The target was a bacterial plasmid maintenance system killer protein.

Target sequence: MELVYASKKVEEQCTDLKAAKKLFAGSSKLAVSLIARVNALEQAVVLKDIVVQRQFHFHKLLNKNGKNLDGLFAIDVKARQDPWRIILRPLDEDNEQFKPCNIDEIAGIVEIVRIEEVSRHYE

Starting nanobody, numbered sequentially along the chain: QWQLVESGGGLVQAGGSLRLSCTASGFEVKYHKTGWYRQTAGNEREWVAFIKFTGRTDYADSVKGRFTISRDNAKNTVYLQMNSLKPEDTAVYYCAAERLARDSPSWGQGTPVTVSS

A model of the two together, with the target as the first chain:
Amino acid sequence: MELVYASKKVEEQCTDLKAAKKLFAGSSKLAVSLIARVNALEQAVVLKDIVVQRQFHFHKLLNKNGKNLDGLFAIDVKARQDPWRIILRPLDEDNEQFKPCNIDEIAGIVEIVRIEEVSRHYE
Amino acid sequence: QWQLVESGGGLVQAGGSLRLSCTASGFEVKYHKTGWYRQTAGNEREWVAFIKFTGRTDYADSVKGRFTISRDNAKNTVYLQMNSLKPEDTAVYYCAAERLARDSPSWGQGTPVTVSS
């Protein structure tokens, strides 16, 4: 899929091993796994190729504490027990968020994903 | 805070050319949908051109083939090259930038363009 990033910081964290290690306080295991998961996103043809992978734990983010998380999804950076997630926004061919964002209806046609953040707590 | 500053507007004869510039601060244009609107007196702002996250461009039908949007990420600047200008292109041109998490764009101050016949 085509990957776009919310910021230079997020792009560097997802594409540069040194920046990823800095994010994870020097953990090479988390940093290598992040880069591998980002590479898997890039190699996928459509979002459905990621959604069906049980090890990614792909799931919708639910609104929390007044935050609007509509259109946001997560996959694990490494393991479900780790708090770290890759926060994803599916985009259409016009670079717009799907409205409504029904993953069962769109997963087979999504070819563009924006990485919004790598974060420990959206759960 | 996001800021957008337009420049390059002015008076030009029909058939002439202008290049508008929009310099951004508080964000990087590479990571956001940015573009141009225009407005005539008593009317709503009309979309002109956008450059998208992917670097892909899109244009209003009225300007296709005449206007070109581009960006220079190193200068944090978006450009609108306007060729074959018509009196109908007379308007105030606004730079705009969009956040996906917000419904309304951030606007610049506008730069007036007048095309005389």

Nothing was tested at the bench, so all structures and effects on binding are computed predictions.

## Design 1: L100Q

L100Q scored above the starting nanobody and became the reference. In CDR3, Leu100 had rested against target Arg89 and Arg114, whereas glutamine hydrogen-bonded to Arg89. An amide probably suited these charged neighbours better than a hydrocarbon did. In CDR2, Lys52 traded its salt bridge with target Asp94 for a hydrogen bond to the adjacent Glu93 backbone.

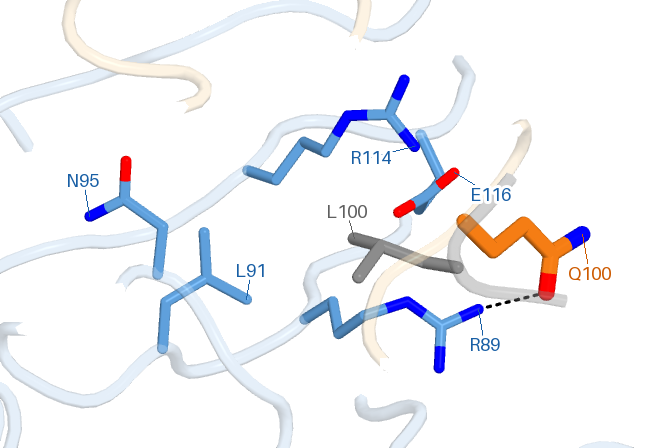
L100Q, with the old side chain gray, the new one orange and target residues, including Arg89 and Arg114, blue. The close-ups each come from a single predicted structure, whose polar contacts are dashed; a bond that most other predictions lack is treated as absent in the text.

## Design 2: K52V/F53P/E98R

K52V/F53P/E98R was predicted to boost binding and was carried forward. In CDR3, Glu98 had faced the like-charged target Glu96, and arginine turned that encounter into a salt bridge. The smaller CDR2 residues kept some of the old contacts, Val52 with target Asn95 and Pro53 with target Val4 and Asn95. The charge reversal was a plausible contributor, but was not tested alone.

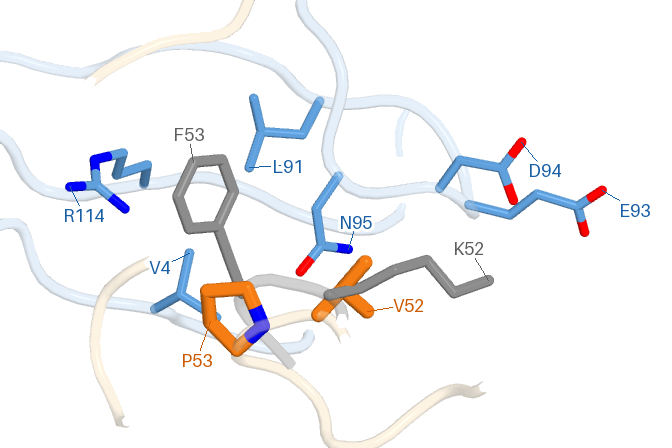
K52V/F53P near target Val4, Asp94 and Asn95.

## Design 3: D58K

D58K came out ahead in the prediction and joined the reference. Asp58 in CDR2 had placed a negative charge beside target Asp94, while lysine formed a salt bridge with it. Replacing repulsion with attraction at this acidic loop likely explained the gain.

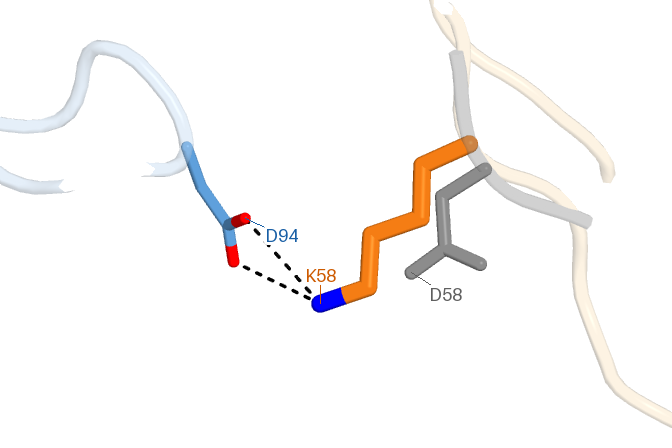
D58K beside target Asp94.

## Design 4: Y31L/V52T/R56Y

Y31L/V52T/R56Y scored far below the reference and was dropped. Tyr31 in CDR1 had lain against target Tyr5 through Lys8 and hydrogen-bonded to Glu11, a bond that leucine's side chain cannot make. Binder Val52 and Arg56 had engaged target Asn95 and the Glu93 backbone, respectively. The variant could not be placed reliably, and the loss could not be assigned to one mutation.

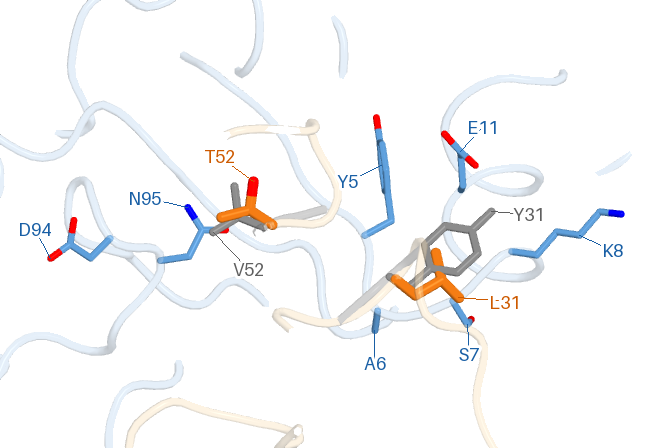
Y31L/V52T laid onto the earlier design's pose, near target Tyr5, Glu11 and Asn95.

## Design 5: V52H

V52H was predicted to diminish binding greatly. Val52 in CDR2 had sat against target Asn95, but no dependable binding mode emerged with histidine. Since a long, flexible lysine had been accommodated here, the trouble may have been the rigid ring more than size alone.

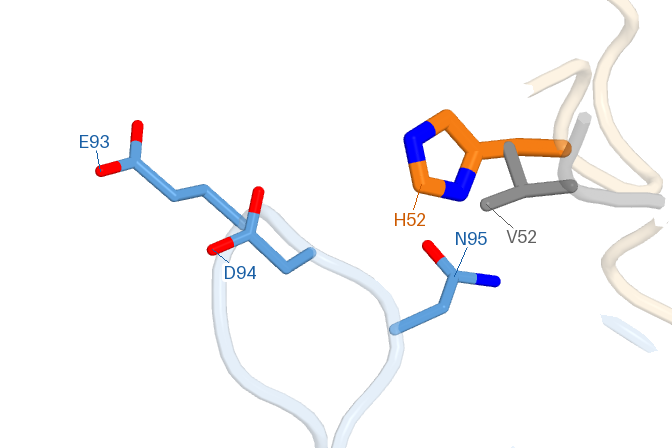
V52H beside target Glu93, Asp94 and Asn95.

## Design 6: R56V/K58H/R99Q

With R56V/K58H/R99Q, the nanobody came out far behind in the prediction. Arg56 had bonded to the target Glu93 backbone, Lys58 had paired with target Asp94, and Arg99 in CDR3 had only grazed target Arg114. The new geometry was uncertain, but removing positive charge opposite the acidic loop may have contributed.

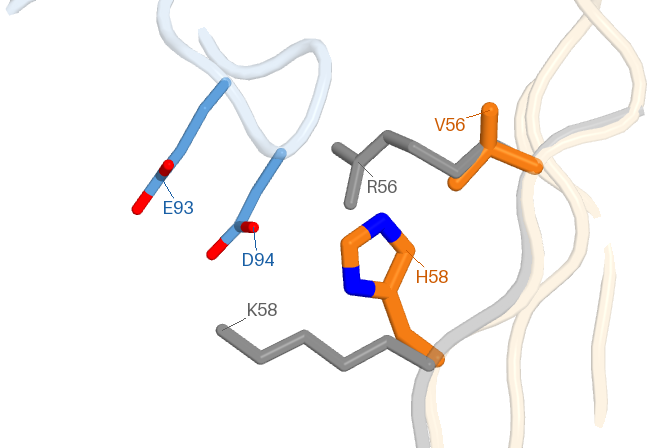
R56V/K58H laid onto the earlier design's pose, near target Glu93 and Asp94.

## Design 7: Y31W

Y31W scored far below the reference, and its placement on the target was unresolved. Tryptophan is aromatic too, but bulkier and without tyrosine's hydroxyl. Together with Design 4, this suggested that binder Tyr31 mattered for its fit along target Tyr5 through Lys8 and its bond to the helical Glu11.

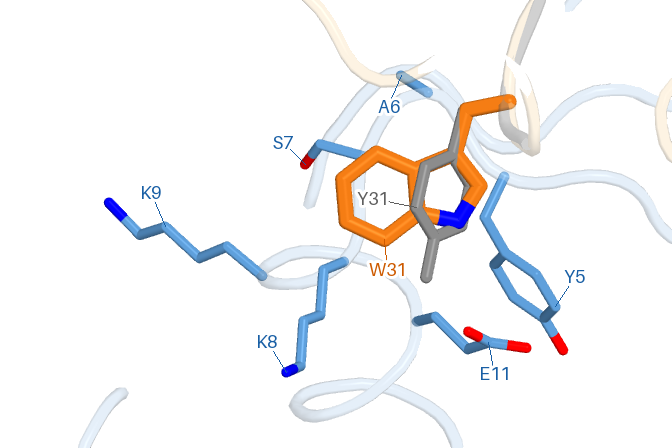
Y31W laid onto the earlier design's pose, near target Tyr5, Lys8 and Glu11.

## Design 8: P53L

P53L fell far behind in the prediction. Pro53 in CDR2 had touched Val4 on a target strand, while the leucine variant gave no trustworthy complex. Proline may have helped shape the binder loop, but phenylalanine had also been accommodated, so the contacts did not explain the size of the loss.

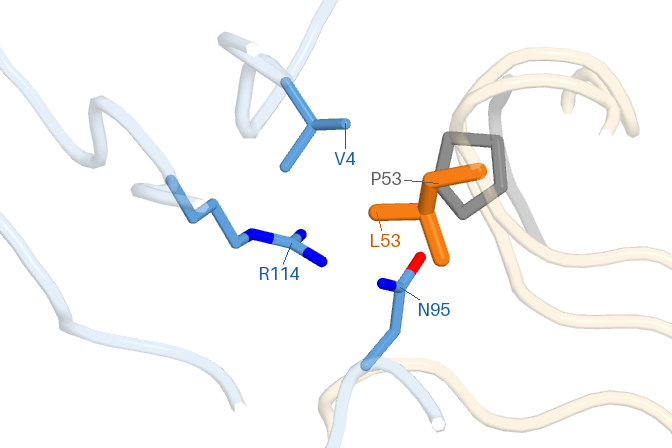
P53L near target Val4, Asn95 and Arg114.

## Design 9: R98W

R98W was predicted to diminish binding and was not kept. The salt bridge from binder Arg98 to target Glu96 disappeared, and tryptophan found no lasting partner. This supported a preference for positive charge at this CDR3 position.

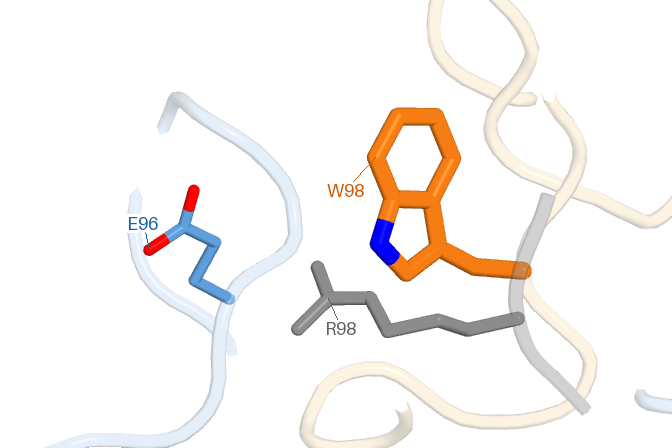
R98W opposite target Glu96.

## Design 10: T54K

T54K scored above the reference, which was still Design 3, and replaced it. Thr54 in CDR2 had contacted target Glu2. Lysine kept that contact, reached Val4 and hydrogen-bonded to the Leu3 backbone, so its length apparently let it engage more of this target strand. Binder His32 also gained a hydrogen bond to target Arg114.

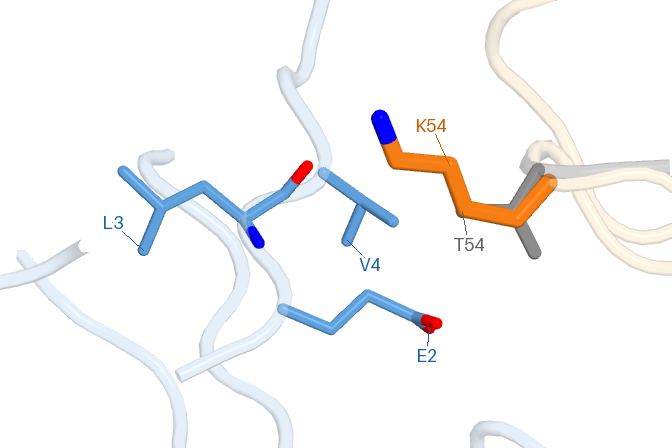
T54K along target Glu2, Leu3 and Val4.

## Design 11: E28T/K33G/Q100V

E28T/K33G/Q100V came out far behind in the prediction, with no convincing docked arrangement. In CDR1, Glu28 had only brushed target Lys8, but Lys33 had paired with target Glu96 and bonded to the Asp94 backbone. Glycine could replace neither Lys33 interaction, nor could valine reproduce the Gln100 hydrogen bond to target Arg89. The individual costs were not separated.

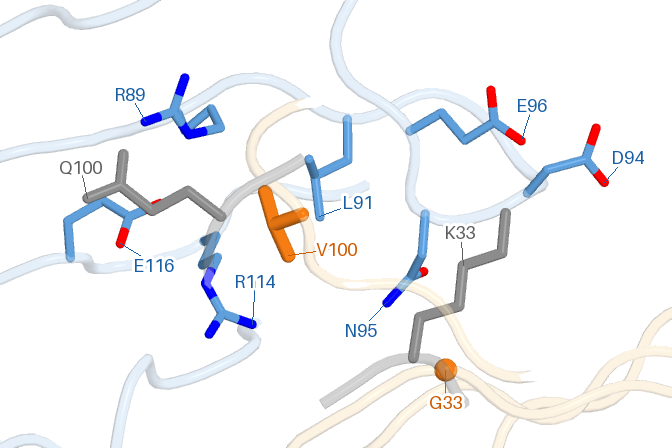
K33G/Q100V near target Arg89, Asp94 and Glu96.

## Design 12: K58Y

K58Y was predicted to diminish binding sharply, and left the nanobody's position uncertain. Tyrosine removed the charge that had paired with target Asp94. Because even aspartate had allowed a defined complex, the bulky ring may have carried an additional penalty.

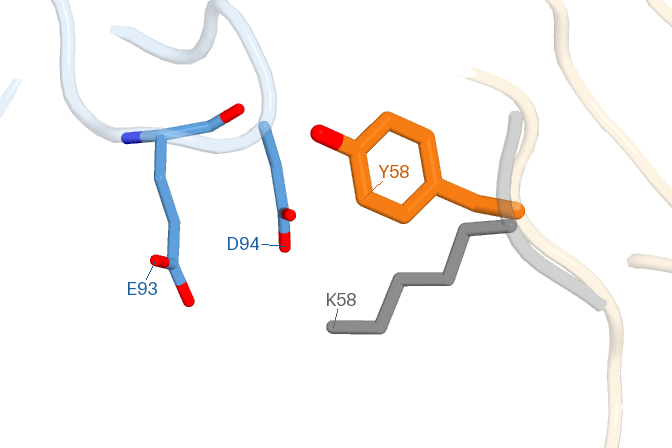
K58Y laid onto the earlier design's pose, beside target Glu93 and Asp94.

## Design 13: F50T

F50T scored below the reference. Phe50 in CDR2 had leaned against target Asp94, whereas threonine made no persistent contact, probably because it was too short. Binder Gln100 also lost its packing against target Arg89.

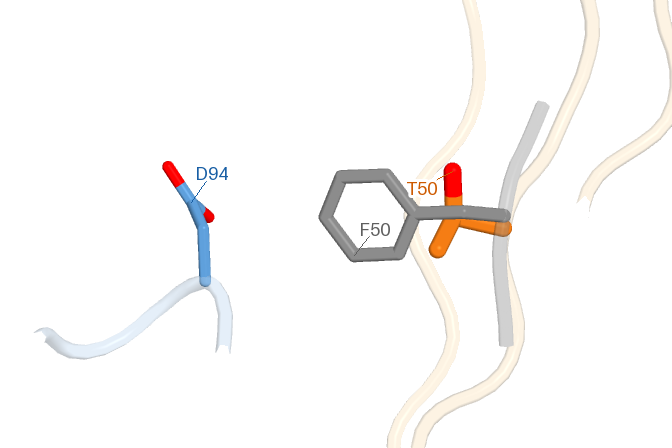
F50T beside target Asp94.

## Design 14: R56H

R56H came out about level with the reference and was not adopted. Arg56 in CDR2 had formed a salt bridge with target Glu2 and a hydrogen bond to the Glu93 backbone. Histidine bonded to target Asp94 instead, which may have compensated.

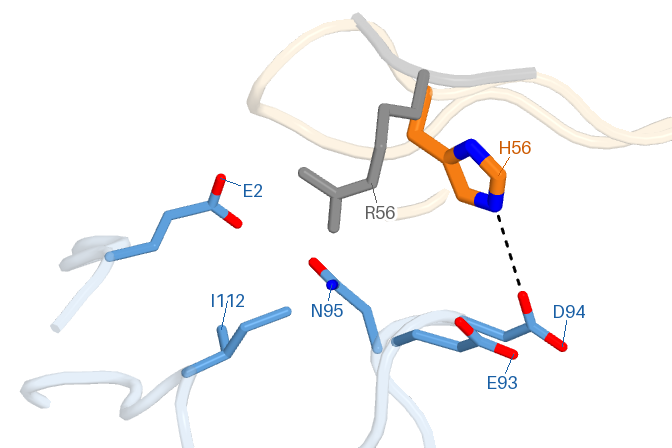
R56H among target Glu2, Glu93 and Asp94.

## Design 15: R56K/R98K/Q100T

R56K/R98K/Q100T left predicted binding about unchanged, so the reference stood. Lys56 kept the bond to the target Glu93 backbone and paired with Asp94 in place of Glu2, while Lys98 preserved the salt bridge to target Glu96. Thr100 only skimmed target Arg89 and Glu116. Lysine seemed an adequate substitute for arginine, and the glutamine contacts were dispensable in this combination.

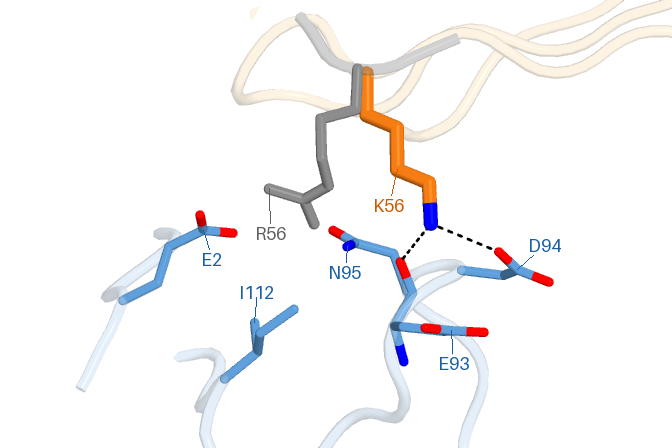
R56K near target Glu2, Glu93 and Asp94.

## Design 16: F50L

F50L scored far below the reference. Like threonine, leucine failed to maintain contact with target Asp94, suggesting that the aromatic ring's reach or flat face mattered more than hydrophobicity alone. The contacts did not show why leucine cost more.

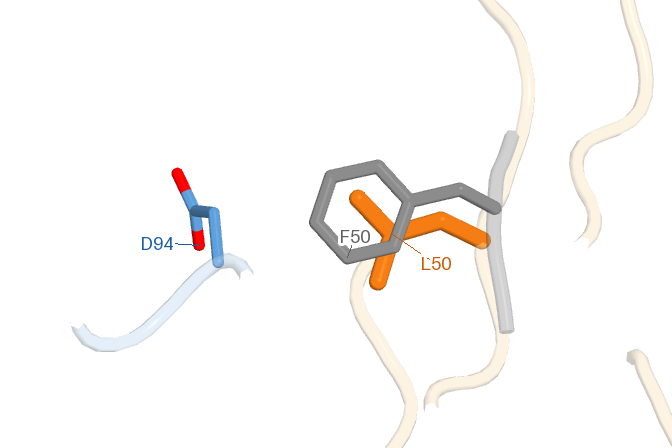
F50L beside target Asp94.

## Design 17: V52L/Q100K/A101I

V52L/Q100K/A101I finished far behind in the prediction. Leu52 added contact with target Asp94, but Lys100 lost the interactions with target Arg89 and Glu116. Ala101 in CDR3 had touched target Glu96 and Gln97, whereas isoleucine lay against Arg89, Leu91 and Arg114. Repulsion between Lys100 and the target arginines, or a displaced CDR3, may have contributed.

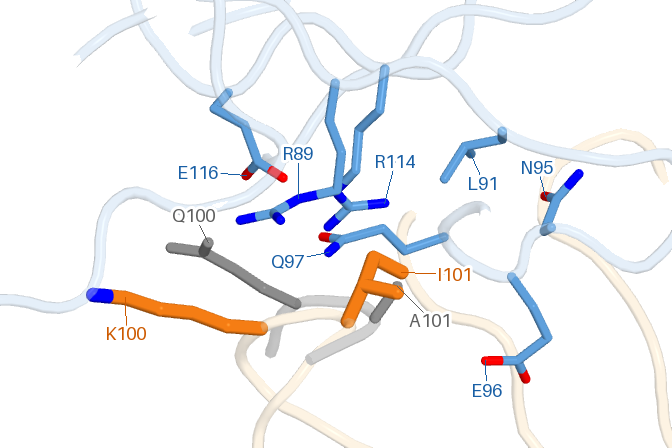
Q100K/A101I near target Arg89, Leu91 and Arg114.

## Design 18: R102Q

R102Q scored about the same as the reference and was left out. Both CDR3 residues bonded to the target Asn68 backbone, and glutamine replaced a like-charge approach to target Arg89 with a hydrogen bond. Why this brought no clear gain was not evident.

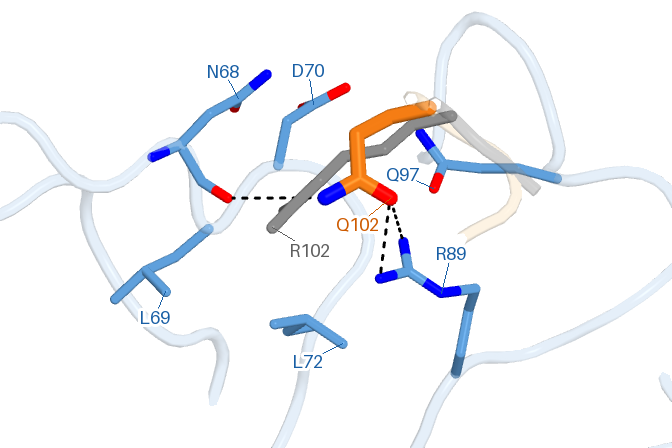
R102Q near target Asn68 and Arg89.

## Design 19: P105Y

P105Y was predicted to boost binding and was retained. Pro105 in CDR3 had made no sustained contact, while tyrosine reached target Glu96 with a hydrogen bond. Binder Gln100 exchanged its bond to target Arg89 for bonds with Asn95 and Gln97, so the gain may have reflected a broader hold on that loop.

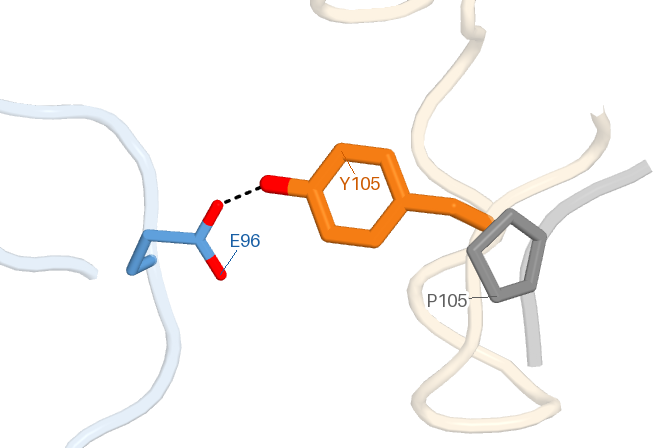
P105Y beside target Glu96.

## The final design and the target's preferences

Design 19 was the best overall and scored far above the start, carrying K52V/F53P/T54K/D58K/E98R/L100Q/P105Y.

Final sequence: QWQLVESGGGLVQAGGSLRLSCTASGFEVKYHKTGWYRQTAGNEREWVAFIVPKGRTKYADSVKGRFTISRDNAKNTVYLQMNSLKPEDTAVYYCAARRQARDSYSWGQGTPVTVSS

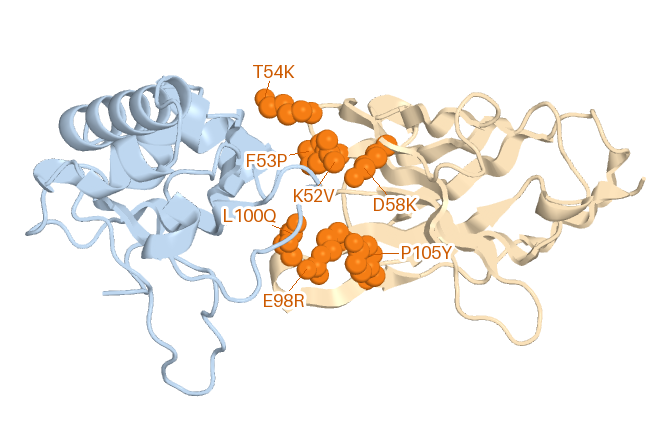
The final complex, with the target pale blue, the nanobody pale orange and side chains differing from the start as orange spheres.

The predictions favored positive charge around the target's acidic loop, with binder Lys58 opposite target Asp94 and binder Lys33 and Arg98 opposite target Glu96. They also favored long polar side chains: Lys54 along the target's first strand, neutral Gln100 beside its arginines, and Tyr105 reaching its Glu96. Binder Tyr31 and Phe50 supplied aromatic contacts that no tested substitute matched, and compact Val52 and Pro53 were best left in place.

The binder tolerated histidine at 56, glutamine at 102 and, in one combination, lysine at 56 and 98. The predictions argued against acidic side chains facing the acidic loop, rings at binder positions 52, 58 and 98, tryptophan at 31, leucine at 53 and smaller residues at 50.